Edits to a minibinder against L-fucose mutarotase

The target is a bacterial L-fucose mutarotase.

Target sequence: MPRLYYALDLRDDPAAIAEYEDWHRPGVVWPEVVASIRAAGIEDMEIFRTGNRLVMMVQVPDGYDAGSRRAADADNPRVQAWEGLMDRYQQRLPWARPGEKWVPMRGIFSLKEALAGSGTTPRSGGADG

Starting binder sequence: SIRELIRLLRQYRRTERLIRRLLRRARRDGDEERARMFSQLLRPNRRDMRDVRREIRRAARQES

Structure prediction before any mutation:
């Protein structure tokens, strides 16, 4: 069950950060947004903050297609309204590509892979056993 | 199910409370654009709450 990680910034303004967190509290985040995440087949999602930097973990099934989710969200007016609201709080990373908000993070170390003795990939899955 | 509808209603209530707080703050600050935006979010949220309440009443009658 792969985990994908993304980064994004908030505007470095304590009031904006507090409002952003308020929108994401359990039972406050819009039900239509939660429903769209589930409809995409996403198994879990968590967002973490330090300062104005966010990290999002998305746990997905094998064969997950982010492009299909993006297309479905583009056609969902409630999701688009949510994205527009979130834009007021968010600040793009300098290296984000055009149209990109959440920027994918590259894995650079895996303890499982290090312990498996694979050494050739950063993912667990070495066949030493 | 009635449990899922009640959970959904609670979510809309929490969202309404946040929208109202932000709307009050925007009005205090004289921020007309933000006030308009939050007011526009409030209406569909309230409509959805009414729809969920109706569904709960319908489901409750069918079980009695």
């Amino acid at each position: 069950m792969p985990r994908l990680y993304y980064a994004l910034d908030l505007r470095d303004d304590p009031a904006a950060i507090a409002e952003y967190e308020d929108w994401h509290r359990p039972g406050v985040v819009w039900p239509e947004v939660v429903a769209s995440i589930r409809a995409a087949g996403i198994e879990d999602m968590e967002i973490f903050r330090t300062g104005n930097r966010l990290v999002m973990m998305v746990q997905v099934p094998d064969g997950y297609d982010a492009g299909s989710r993006r297309a479905a969200d583009a056609d969902n007016p409630r999701v688009q309204a949510w994205e527009g609201l979130m834009d007021r709080y968010q600040q793009r990373l300098p290296w984000a590509r055009p149209g990109e908000k959440w920027v994918p993070m590259r894995g650079i170390f895996s303890l499982k892979e290090a312990l498996a003795g694979s050494g050739t990939t950063p993912r667990s899955g070495g066949a030493d056993g | 199910s009635i449990r899922e509808l009640i959970r959904l209603l609670r979510q809309y209530r929490r969202t309404e409370r946040l929208i109202r707080r932000l709307l009050r703050r925007a009005r205090r600050d004289g921020d007309e654009e933000r006030a308009r935006m939050f007011s526009q979010l409030l209406r569909p949220n309230r409509r959805d709450m009414r729809d969920v309440r109706r569904e709960i009443r319908r489901a409750a009658r069918q079980e009695s």

All structures and binding effects described here are computed, and none has been measured.

Step 1. E33Q+R34F reduces predicted binding relative to the starting design, which remains the current lead. These residues of the binder's second helix originally form salt bridges, E33 with target R88 and R34 with target E19. The variant has no reliable docked position, plausibly because it gives up both charges.

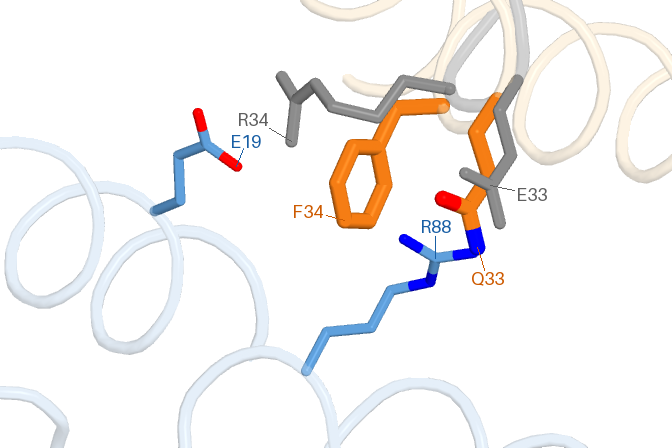
E33Q+R34F overlaid on the earlier design's pose near target E19 and R88, with old side chains gray, new ones orange and target residues blue. Throughout, dashed lines are the polar contacts of just the one model drawn; some don't hold up in repeat predictions, and the text doesn't count them.

Step 2. With Y12E+R21A, predicted binding is reduced and the model cannot place the binder with confidence. In the first helix, Y12 normally rests on target P31 and hydrogen-bonds to target E32, so a glutamate may trade ring packing for repulsion. Removing binder R21, which lies near the like-charged target R25, does not rescue the pair.

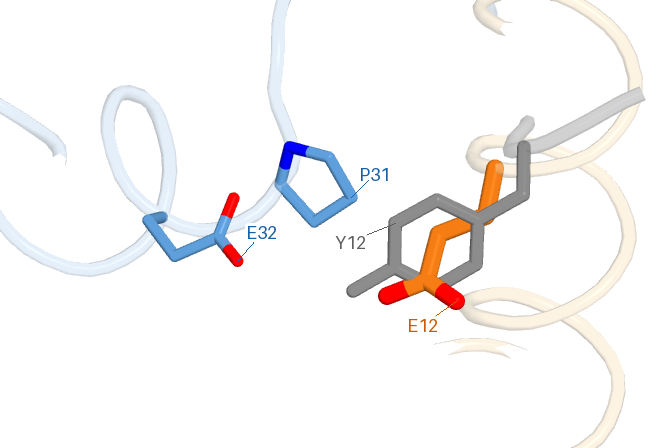
Y12E near target P31 and E32.

Step 3. Q11E+Y12W+R14M lowers predicted binding, leaving the binding mode uncertain. Binder Q11 and R14 originally lie against G27 in a target loop. Tryptophan keeps a ring at position 12 but lacks the tyrosine hydroxyl, a possible cost that cannot be separated from the other edits.

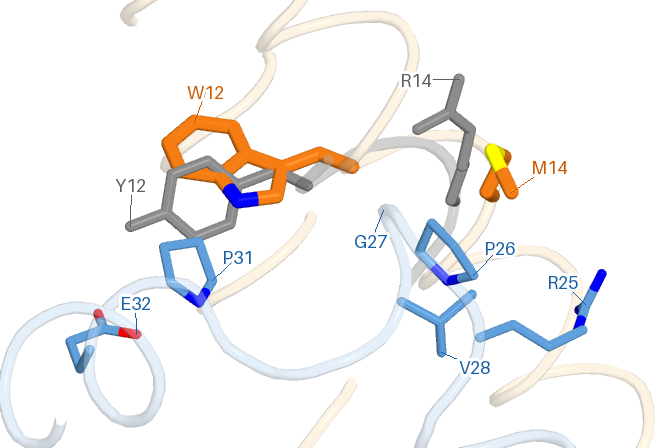
Y12W and R14M near target G27, V28, P31 and E32.

Step 4. Q11T+R14W+M37F leaves predicted binding essentially unchanged and is not kept. Binder position 11 shifts from target G27 to P31, W14 only grazes G27, and F37 covers target L85 and R88 as methionine does. Binder T15 gains packing on target W23 and W30 but loses its hydrogen bond to the V28 backbone, while binder Y12 leaves P31. Gains and losses may cancel.

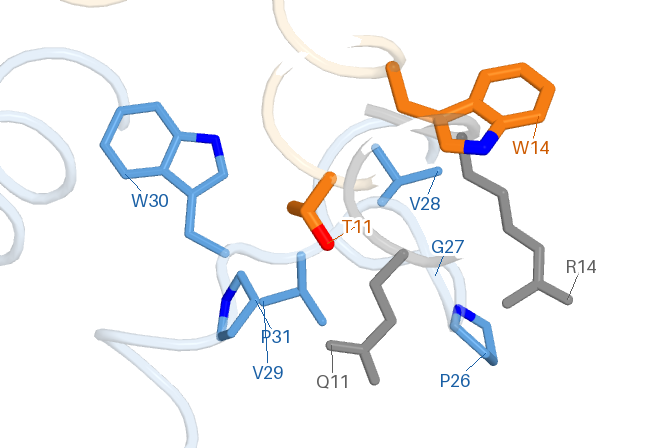
Q11T and R14W beside the target segment from P26 to P31.

Step 5. For R14L+I19F+R25Y, predicted binding is reduced, and no dependable complex emerges. In the current lead, R14 meets target G27, I19 meets target W23, and binder R25 pairs with target E19. Crowding of W23 by phenylalanine is one possibility, but no single edit can be blamed.

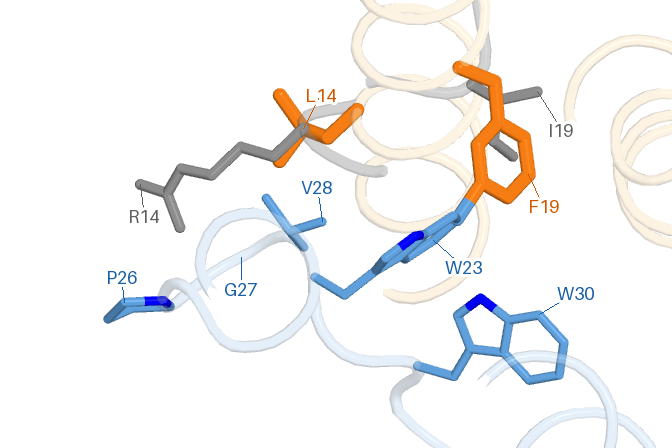
R14L and I19F near target W23, G27 and V28.

Step 6. T15I greatly improves predicted binding and gives a new current lead. Threonine, midway along the first helix, hydrogen-bonds to the backbone of target V28, whereas isoleucine packs against V28 and W30. This part of the target loop appears to reward nonpolar contact more than that hydrogen bond.

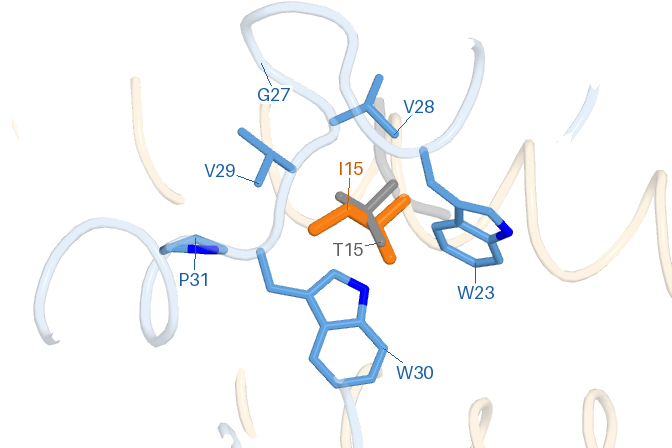
T15I near target W23, V28 and W30.

Step 7. After M37F+F38Y, predicted binding is about the same, and the current lead stands. Binder F37 adds target G84 to the L85 and R88 contacts of methionine. Where F38 only brushes the target, Y38 hydrogen-bonds to target E19 and Y89. However, binder R34 loses its salt bridge to E19, so the hydroxyl may merely replace one polar interaction with another.

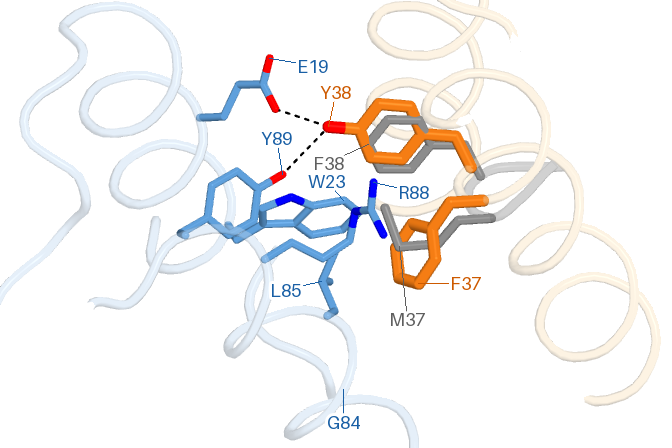
M37F and F38Y near target E19, L85, R88 and Y89.

Step 8. R13Q+L22I+M37F improves predicted binding, and all three edits enter the current lead. Binder position 13 has no persistent target contact before or after, I22 keeps leucine's contacts with target E19 and W23, and F37 stays on target L85 and R88. Binder F38 now also settles onto L85 and R88, while binder R25 releases E19. Fuller coverage of that target helix may explain the gain, but M37F brings no net benefit in its earlier combinations and cannot be credited alone.

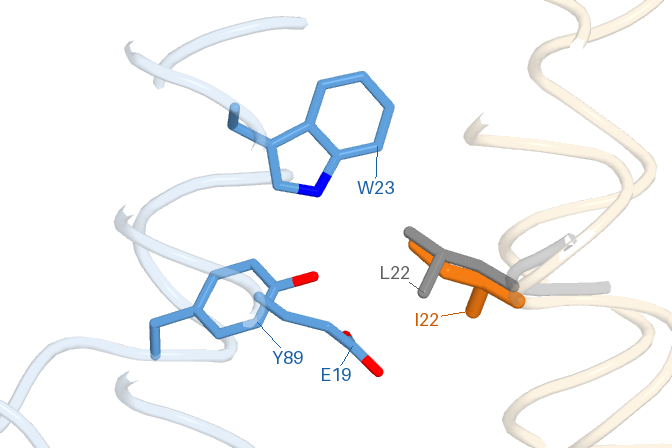
L22I near target E19, W23 and Y89.

Step 9. E33F reduces predicted binding and is dropped. The ring lies against target R88 in place of the glutamate's salt bridge, and binder F38 loses its own contact with R88. As in step 1, neutralizing position 33 accompanies a loss, suggesting that this arginine prefers an acidic partner.

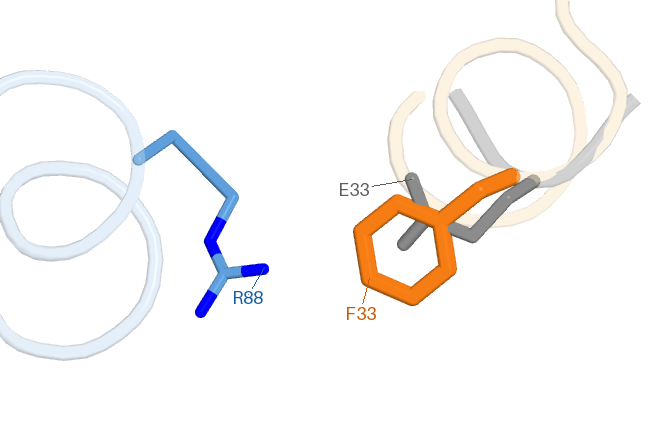
E33F beside target R88.

Step 10. With R34L, predicted binding is sharply reduced. The salt bridge from binder position 34 to target E19 disappears, and leucine instead contacts target R88, which binder F38 again leaves. Binder R25 picks up E19 and F37 reaches target G84, without making up the loss. Together with step 1, this points to R34 as an important charged anchor, and the current lead retains it.

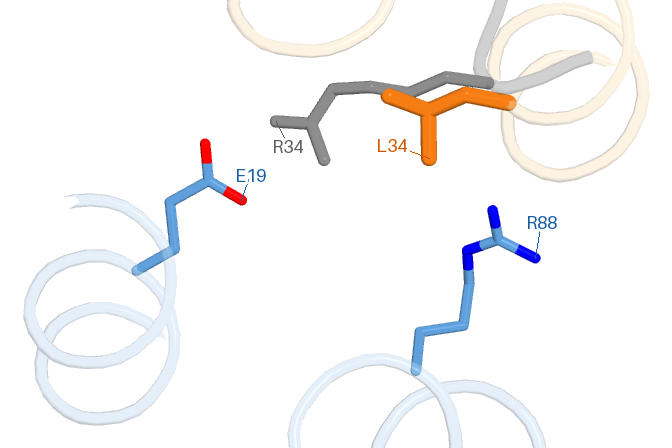
R34L with target E19 and R88.

Step 11. I19A+M49V improves predicted binding, and the variant becomes the current lead. Isoleucine packs against target W23, whereas alanine hardly reaches it, and binder position 49 has no lasting target contact in either form. These contacts do not explain the gain. Alanine's helix preference or relief of crowding could contribute, the latter consistent with step 5, but neither edit is tested alone.

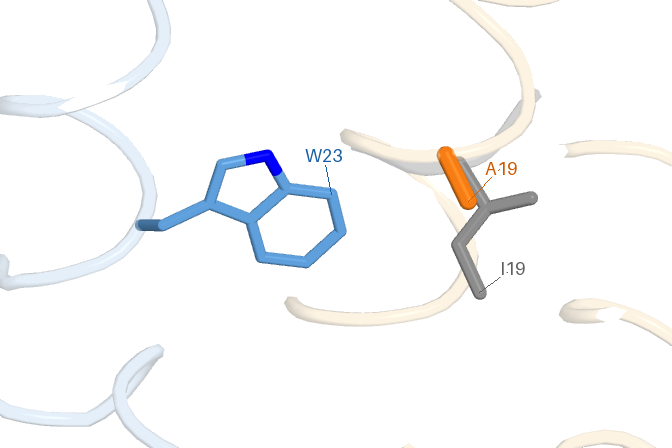
I19A beside target W23.

Step 12. R25K+E32R+F38Y leaves predicted binding about unchanged and is not adopted. Binder R25 again pairs with target E19 in the current lead, and lysine does not hold that bridge. Binder position 32 stays clear of the target with either charge. Y38 preserves the packing on target L85 and R88 and adds a hydrogen bond to target Y89.

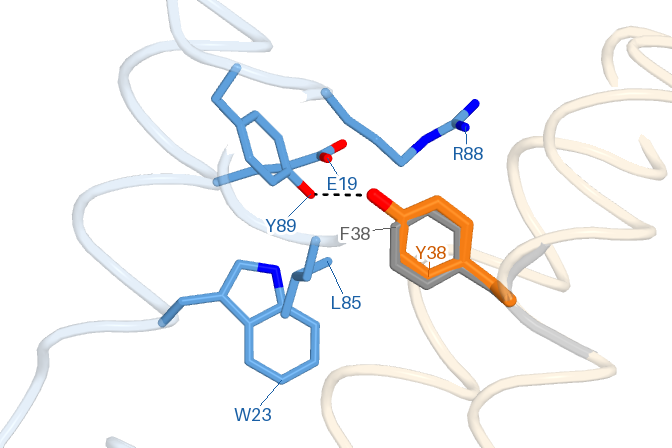
F38Y near target E19, L85, R88 and Y89.

Step 13. F38Y alone has no appreciable effect on predicted binding, so phenylalanine stays. Either ring lies on target L85 and R88, and tyrosine again bonds to target Y89. The hydroxyl may recover only about as much as it costs to remove it from water.

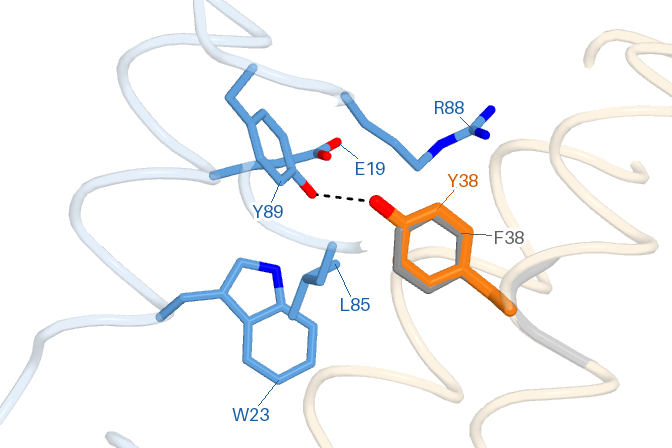
F38Y with target W23, L85, R88 and Y89.

Step 14. With R46Q, predicted binding is effectively unchanged, and the edit is set aside. Neither side chain at this second-helix position makes sustained contact with the target, which probably explains why the charge matters little.

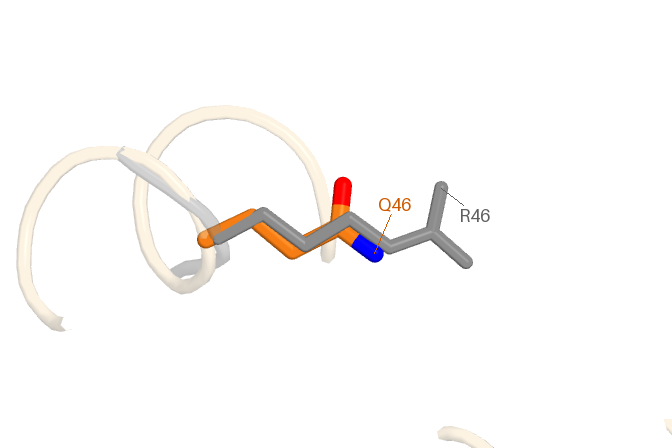
R46Q, with no target residue near enough to be drawn.

Step 15. R25K on its own leaves predicted binding much the same and is not carried forward. The binder's salt bridge from position 25 to target E19 is lost, as in step 12. It therefore seems dispensable, unlike the bridge from binder R34 to the same glutamate.

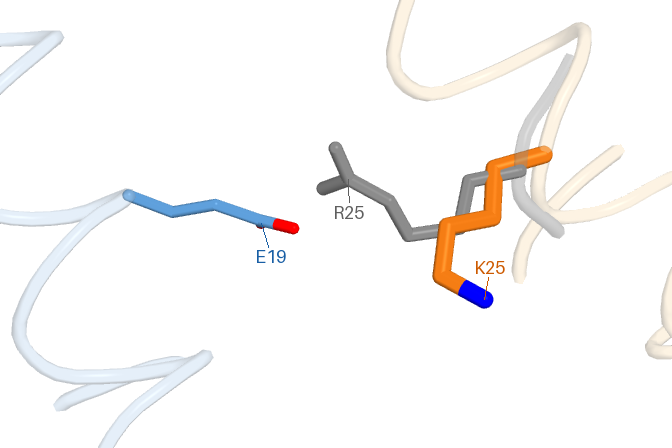
R25K near target E19.

Step 16. Under Q11S, predicted binding is largely unchanged, and the current lead keeps glutamine. Q11 lies on target G27 and P31 and hydrogen-bonds to the V29 backbone. The shorter serine gives up that packing and bonds to the G27 backbone instead, suggesting that the loop accepts more than one polar arrangement.

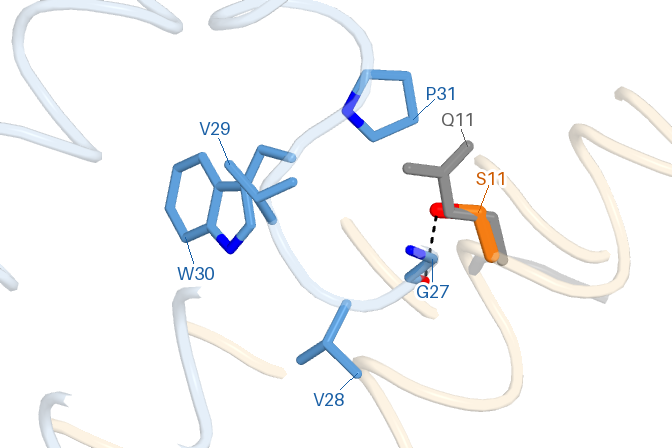
Q11S near target G27, V29 and P31.

Step 17. I15E strongly reduces predicted binding and is rejected. Isoleucine's packing on target V28 and W30 gives way to contacts with W23 and W30, a hydrogen bond to W30 and a salt bridge to target R78. Meanwhile, binder D48 loses R78, and binder L41 moves from target L85 to W23. The new polar bonds probably cannot repay burying a charge among nonpolar side chains, in keeping with isoleucine's advantage over threonine.

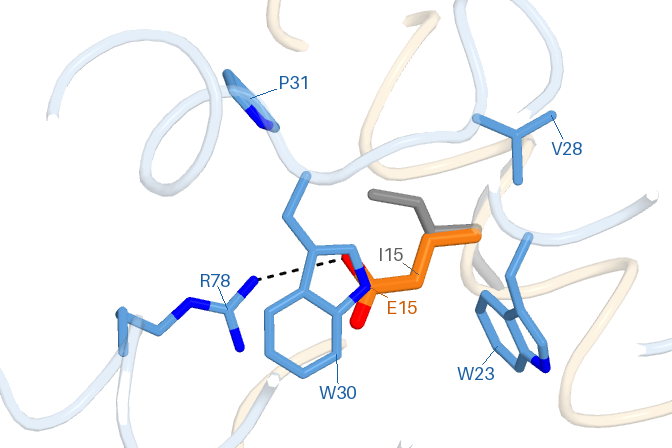
I15E near target W23, V28, W30 and R78.

The best design overall is the lead from step 11, carrying R13Q+T15I+I19A+L22I+M37F+M49V. Its interface is modelled with confidence, and its predicted binding is greatly improved over the start.

Final binder sequence: SIRELIRLLRQYQRIERLARRILRRARRDGDEERARFFSQLLRPNRRDVRDVRREIRRAARQES

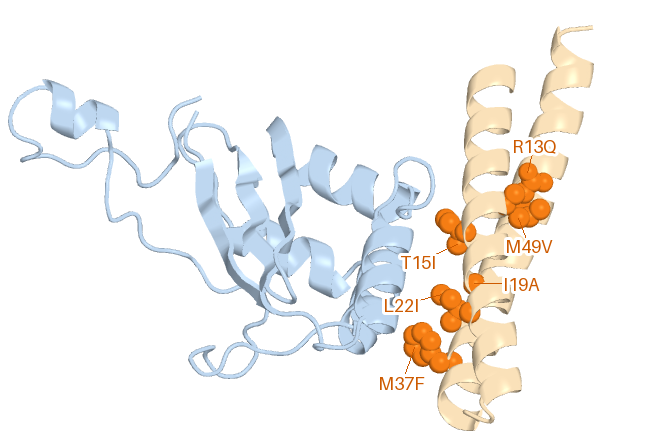
The whole final complex, with the target pale blue, the binder pale orange and side chains that differ from the start as orange spheres.

For this target, the predictions favor a nonpolar center bordered by complementary charges. The clearest preferences are isoleucine at binder position 15, against target V28 and W30, and arginine at 34, paired with target E19, followed by glutamate at 33 opposite target R88. Around these, binder L18 and I22 cover target W23, F37 and F38 cover target L85 and R88, and L41 meets target W30 and L85, although their individual contributions are not established. Binder Y12, on target P31 and E32, is worth retaining, and a small residue at 19 is favored, both on evidence from combined edits only.

The predictions tolerate serine at binder position 11, lysine at 25, tyrosine at 38 and glutamine at 46. They disfavor the polar and acidic side chains tried at 15, and hydrophobic replacements at 33 or 34. An added hydrogen bond or salt bridge is not in itself a reason to expect tighter binding.